Substitutions in a nanobody against Arabidopsis ATR3

The target is NADPH-dependent diflavin oxidoreductase 1 (ATR3) from Arabidopsis thaliana.

Target sequence: KPDCFLKMTRNEVLTKAESTKDVRHFEFQFVSSTIEYEVGDVVELLPSQNSSVVDAFIERCGLDPESFITVGPRETENSSFSEEMITQIPIKLKTFVELTMDVTSASPRRYFFEIMSFYATAEHEKERLQYFASPEGRDDLYNYNQKERRSILEVLEDFPSVQIPFDWLVQLVPPLKPRAFSISSSPLAHPAAVHLTVSIVSWITPYKRTRKGLCSSWLASLAPEQEVNIPVWFHKGSLPAPSQSLP

Starting nanobody, numbered sequentially along the chain: QVQLQESGGGLVQPGGSLRLSCAASGFTFEDYAMHWVRQAPGEGREWVSDISYSGGSTYYADSVKGRFTIARDNVKNTLYLLMDSLKSDDTAVYYCAKEGDYWDESYAFDIWGQGTQVTVSS

Co-folded model of the target and the binder:
């Protein structure tokens, strides 16, 4: 559960148009409840994934975005996972994917490729996936997948004969995680606000693919007049500077 | 719990060499790419090098290419950085980092070590 919600009230570009960097000043207000914080505390924001990418993932997997699902823990015998008892209200599949499954900015793990090989019906795809999952192919998998920053959707599109059941996708797709930012505002000067200074993350992979950070680029795309409530979590203290963490 | 512990830093003259080590525990080391990242005083963190799961592929920042060598020993769960021809610009705290599944800035590396200081001065 988030600590509270914020809404954006300002999105200001700090860098000049000719600059190769894009740094923004963002201002947010608390929506209904406030959290006390100090200068230098950290806020985590849950990013929104691009709806068209989520739609493409759902379509690629042969799923119905309007169907309702109930997600619960697998049955466990007196395990610690049973302590996460969830009395689940059914949720639309699309809403579940949007909020919980990172289909845009996380790369699949090696085990995902192994499972894909079992569900591939084209022989050349099965052979390539088996190679990636083998000890001999592991470094080639790193170069293909992790170093190129391929998303789950991009991998699935490269292997079109693969059809993985949704139950497997829920287990194997990395969860969508909040991203952390240092708070730049003082609650004394701005008592009901949170300010962030954010560099918009971008880089080019070895094979010349341009990648952008999910959360930073999403924040840059928001306009203050949009009534988007952002789920957030507050944490005490900034991440220590490396030299400051040394005794 | 996941832990990374760097060692091997120190004071060295320009043109000298050092070998850094990073002991890893709490995860299956061979399942993750590993990185070296450095931070000079008053500067942001700079990626230095990374190495694939079995060590067959290595990558280097332009600033260290040809002078530094990354290596890993998956039996000993240890990451290494062999630094040759050191320059004053290489003075920094060096961190080893475990690569994560996410690639925006906040989650590019799941876990960091505490770092080891390398100082290059005459």
């Amino acid at each position: 559960k988030p600590d509270c919600f914020l809404k954006m009230t300002r999105n200001e570009v700090l860098t000049k148009a000719e600059s190769t960097k894009d740094v923004r000043h963002f201002e947010f207000q608390f929506v209904s409840s406030t959290i006390e914080y100090e200068v230098g505390d950290v806020v985590e924001l849950l990013p929104s994934q691009n709806s068209s990418v989520v739609d493409a993932f759902i379509e690629r997997c042969g799923l119905d975005p309007e169907s309702f699902i109930t997600v619960g823990p697998r049955e466990t015998e007196n395990s610690s996972f049973s302590e996460e008892m969830i009395t689940q209200i059914p949720i639309k599949l699309k809403t579940f994917v949007e909020l919980t499954m990172d289909v845009t900015s996380a790369s699949p793990r090696r085990y995902f490729f192994e499972i894909m090989s079992f569900y591939a019906t084209a022989e050349h795809e099965k052979e390539r996936l088996q190679y990636f999952a083998s000890p001999e192919g592991r470094d080639d998998l790193y170069n293909y997948n992790q170093k190129e920053r391929r998303s789950i959707l991009e991998v699935l599109e490269d292997f079109p004969s693969v059809q993985i059941p949704f139950d497997w996708l829920v287990q194997l797709v990395p969860p969508l995680k909040p991203r952390a930012f240092s708070i730049s505002s003082s609650p004394l000067a701005h008592p009901a606000a949170v300010h962030l200074t954010v560099s918009i993350v971008s880089w080019i992979t070895p094979y010349k693919r341009t990648r952008k950070g999910l959360c930073s680029s999403w924040l840059a795309s928001l306009a203050p007049e949009q009534e988007v409530n952002i789920p957030v979590w507050f944490h005490k203290g900034s991440l220590p500077a490396p030299s400051q963490s040394l005794p | 719990q996941v832990q990374l512990q760097e060692s091997g830093g120190g004071l060295v003259q320009p043109g000298g060499s050092l070998r850094l080590s990073c002991a890893a525990s709490g995860f299956t080391f061979e399942d993750y790419a590993m990185h070296w990242v450095r931070q000079a005083p008053g500067e942001g963190r700079e990626w230095v090098s990374d190495i694939s799961y079995s060590g067959g592929s290595t990558y280097y920042a332009d600033s260290v290419k040809g002078r530094f060598t990354i290596a890993r020993d998956n039996v000993k769960n240890t990451l290494y950085l062999l630094m040759d021809s050191l320059k004053s610009d290489d003075t920094a705290v060096y961190y080893c980092a475990k690569e994560g599944d996410y690639w925006d800035e906040s989650y590019a590396f799941d876990i960091w070590g505490q770092g080891t200081q390398v100082t290059v001065s005459s």

Every structure and binding outcome here is a prediction, with no experimental measurement behind it.

What the first mutant, E30W/E99F, does is leave predicted binding about where it was, so the starting design remains the baseline, the best design so far. In CDR1, W30 only grazes target R138, where E30 made a backbone hydrogen bond. In CDR3, F99 packs against target Q146, which E99 hardly reached. The loss and gain may cancel.

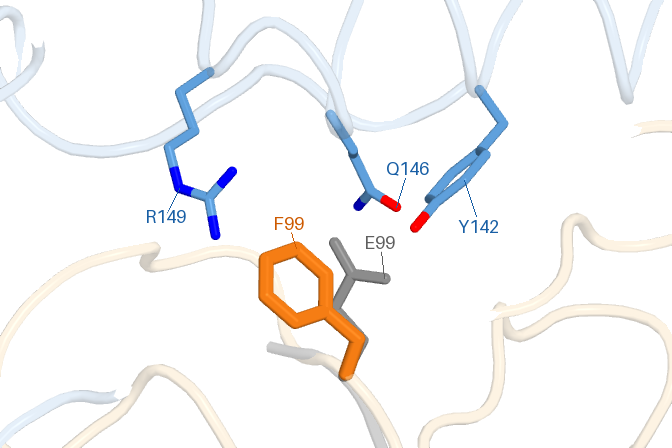
E99F beside target Y142, Q146 and R149, with the old side chain gray, the new one orange and target residues blue. These views use one predicted model apiece and draw its polar contacts as dashes; some don't hold up in repeat predictions, and the text doesn't count them.

For A108G/I111S, predicted affinity is slightly improved, and both substitutions enter the baseline. Neither CDR3 position holds a steady contact before or after, and binder S106 and Y107 lose hydrogen bonds to the target backbone. The contacts don't explain the gain, though smaller residues may let the loop settle differently.

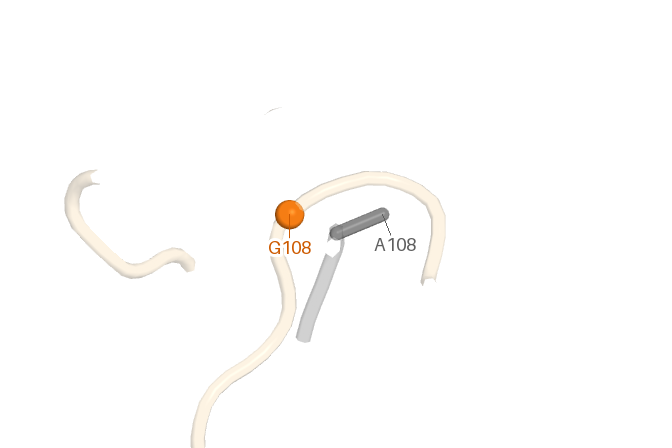
A108G, with no target residue near enough to draw.

Against this baseline, E99Y is predicted to bind about equally well and is dropped. E99 now hydrogen-bonds to target Y142 and forms a salt bridge with R149. The tyrosine instead lies against target Y142 and Q146 and hydrogen-bonds to R149 and the Q146 backbone, apparently a fair exchange for the charge pair.

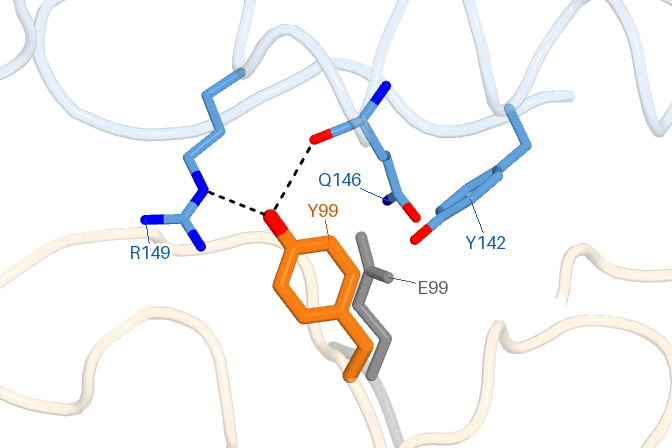
E99Y with target Y142, Q146 and R149.

S54Y, in CDR2, basically leaves modelled binding as it was and is not kept. The backbone hydrogen bond to target D139 survives, and the ring adds packing against P135 and R138. Binder D101 and W103 each lose a hydrogen bond to the target backbone, however, which may offset that packing.

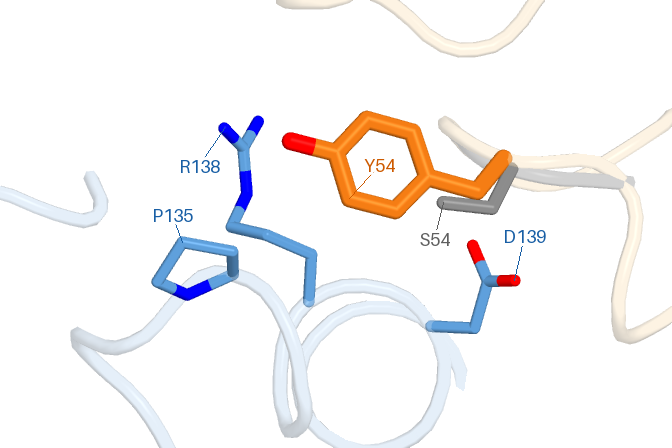
S54Y with target P135, R138 and D139.

With A33Y/W103Q/D104W, predicted affinity falls far below the baseline, which stands. The mutant cannot be placed reliably, so we have only the old contacts. A33 in CDR1 sits against target Y142, where a tyrosine might not fit. In CDR3, W103 packs against target T104, S105, A106, R149 and R211, and D104 pairs with target R179. Crowding, lost aromatic surface or the lost charge could each be responsible.

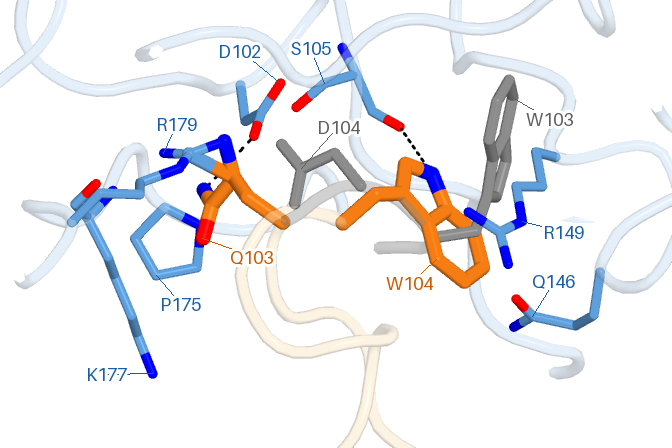
W103Q and D104W, with the old binder laid onto the new pose, near target S105, Q146, R149 and R179.

E105Y/S106P/Y107S is predicted to leave the binder no better or worse, and is set aside. Y105 gives up the glutamate's hydrogen bonds to target S216 for one to the P178 backbone. Binder P106 gains packing against target S243 and Q244, while position 107 stays marginal. This stretch of CDR3 seems able to swap partners cheaply.

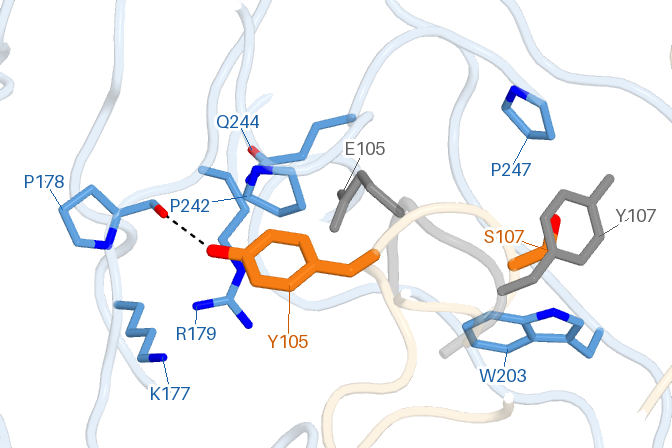
E105Y and Y107S with target P178, R179, W203, P242 and Q244.

What S57R/E105S/S106P does is hold computed binding level, so the baseline stays. In CDR2, R57 trades the serine's hydrogen bond to target N143 for a salt bridge with D140. Binder S105 merely brushes target V201, while the proline packs against V201 and Q244. Binder D31 loses its salt bridge to target R138, so gains again come with losses.

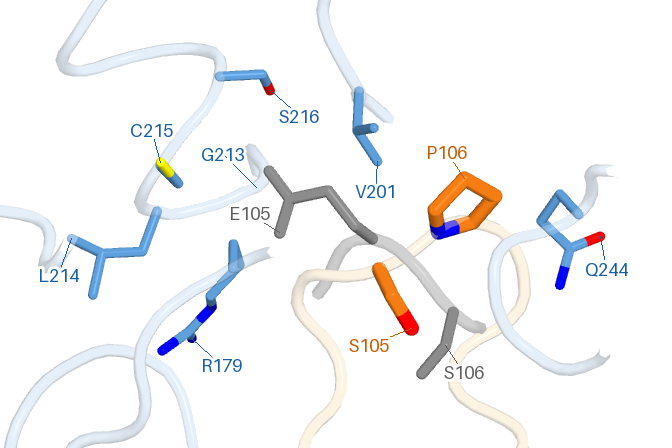
E105S and S106P with target R179, V201, S216 and Q244.

For S54Y/S106P/Y107S, predicted affinity is slightly improved, and all three are carried forward. Y54 packs against target P135 and R138 and this time also hydrogen-bonds to R138. The two CDR3 residues make little or no contact. The tyrosine is the visible gain, but it was neutral alone, so the benefit may depend on the combination.

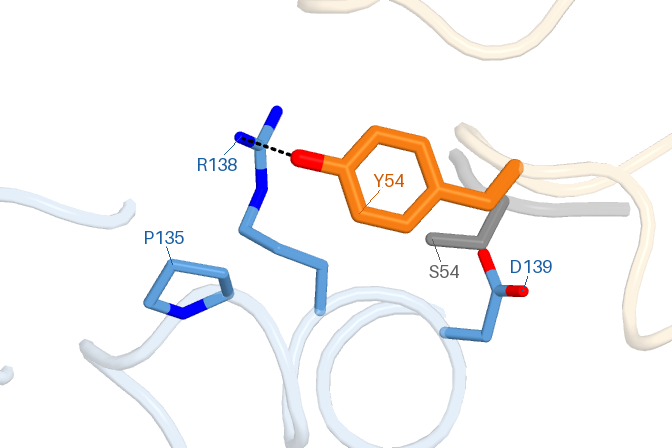
S54Y alongside target P135, R138 and D139.

Against the new baseline, D101N/G108D is expected to bind much the same and is not retained. N101 loses the salt bridge to target R109 but adds packing and a hydrogen bond at target S107. Binder D108 finds a salt bridge with target R149. The pose also shifts, and binder Y59, Y102 and W103 each shed some packing, perhaps cancelling the gains.

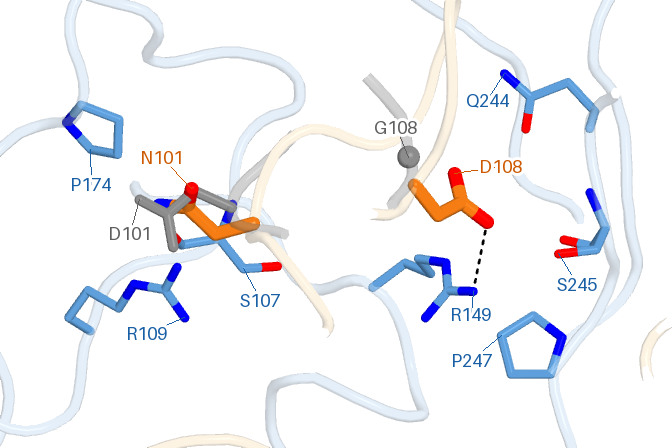
D101N and G108D with target S107, R109 and R149.

Y59K reduces predicted binding and is discarded. This CDR2 tyrosine packs against target Y142, K147 and P206 and hydrogen-bonds to N143, whereas the lysine contacts only target P247. Binder D50 also loses its bonds to target Y142 and K147. Removing the ring probably unsettles this patch, and a positive charge near target K147 may add to the cost.

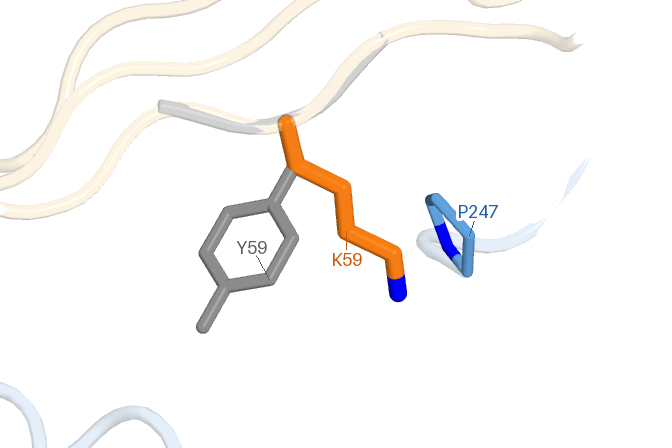
Y59K, with the old binder laid onto the new pose, and target P247.

With Y54S/E105S/S107W, computed affinity is about retained, and the baseline is unchanged. S54 loses the ring's contacts with target P135 and R138 but keeps the backbone bond to D139. Binder S105 has only a light touch on target V201, and W107 gains a backbone hydrogen bond to target R149, which may compensate.

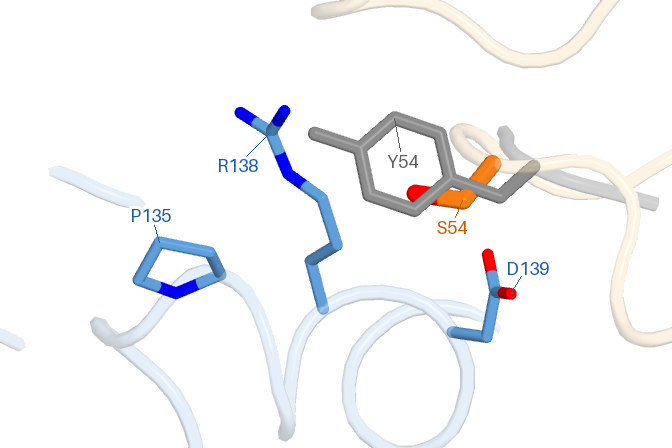
Y54S with target P135, R138 and D139.

D101N/S107Y is predicted to make a better binder and becomes the baseline. N101 again keeps the backbone pairing with target S107, adds packing and a hydrogen bond there, and rests against R109 without a salt bridge. An amide can donate a hydrogen bond to a backbone carbonyl, which a carboxylate cannot. The restored binder Y107 only skims target R149, while binder W103 and P106 gain packing against target Q146 and V201, respectively. Since D101N was neutral alongside G108D, neither substitution can take the credit alone.

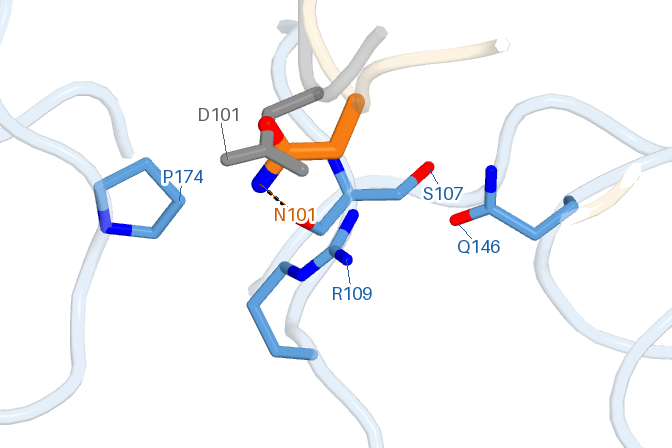
D101N with target S107, R109, Q146 and P174.

What Y54S/S57R/E105S does is weaken modelled binding, so it is dropped. S54 gains a hydrogen bond to target D139 but lets go of R138. R57 again exchanges the hydrogen bond to target N143 for a salt bridge with D140, and binder position 105 stays peripheral. The lost contacts may matter here, but each substitution has also appeared in a neutral mutant, so the cost seems to depend on context.

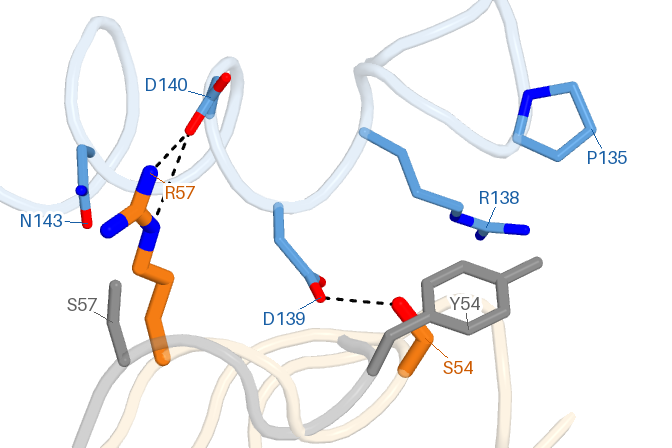
Y54S and S57R with target R138, D139, D140 and N143.

For Y59I/Y102W, predicted affinity is slightly diminished, and the baseline holds. In CDR3, W102 reproduces the tyrosine's contacts with target A106, P174, P175 and K177. I59 cannot hydrogen-bond to target N143 and scarcely reaches K147, and binder D50 and S57 lose hydrogen bonds too. Given Y59K, position 59 is the likelier cause, though this mutant doesn't isolate it.

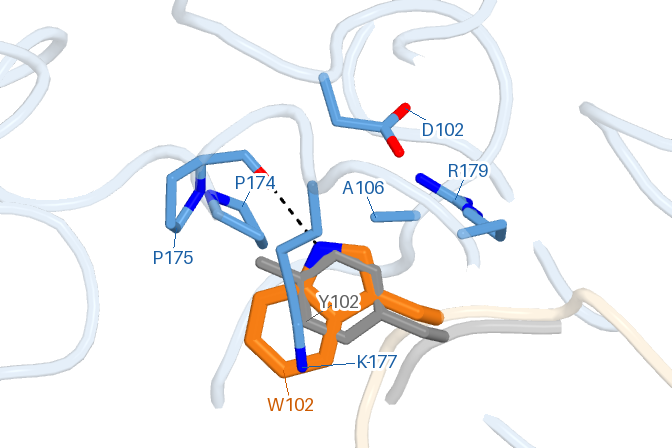
Y102W with target A106, P174, P175 and K177.

The best design overall carries S54Y/D101N/S106P/A108G/I111S and is predicted to bind far better than the start, with a confidently modelled interface.

Final sequence: QVQLQESGGGLVQPGGSLRLSCAASGFTFEDYAMHWVRQAPGEGREWVSDISYYGGSTYYADSVKGRFTIARDNVKNTLYLLMDSLKSDDTAVYYCAKEGNYWDEPYGFDSWGQGTQVTVSS

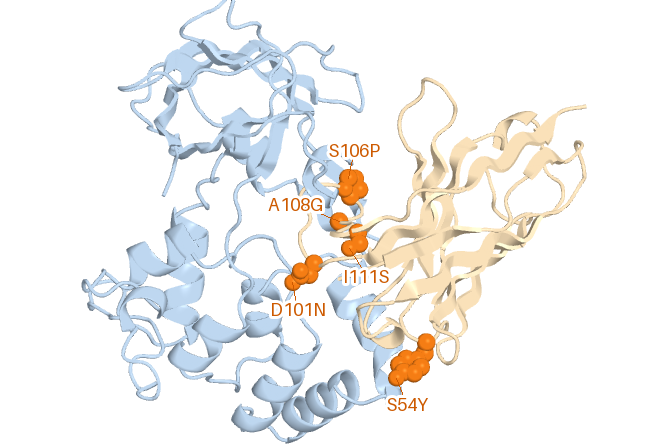
The final complex, with the target pale blue, the binder pale orange and side chains that differ from the start as orange spheres.

The predictions favor a binder that holds two areas of this target. On the helical stretch from target R138 to K147, they favor acids at binder 31 and 50 to meet those two basic residues, serines at 52 and 57 for hydrogen bonds, and tyrosines at 53, 54 and 59. Binder Y59, which supplies both a ring and a hydroxyl, has the clearest support, while Y54 appears useful only in combination.

In CDR3, the favored arrangement is an asparagine at 101 against target S107, an aromatic at 102 against target P174 and P175, a tryptophan at 103 near target R149 and W203, and an acid at 104 for target R179. Proline at 106, tyrosine at 107 and small residues at 108 and 111 accompany predicted gains without being tested singly, and binder positions 99 and 105 look tolerant. The changes to avoid are lysine, and probably isoleucine, at 59, the Y54S/S57R/E105S combination, and above all enlarging A33 while replacing W103 and D104. None of the mutants that introduce a salt bridge at a substituted position improves predicted binding, so a new contact has to be weighed against what is lost elsewhere.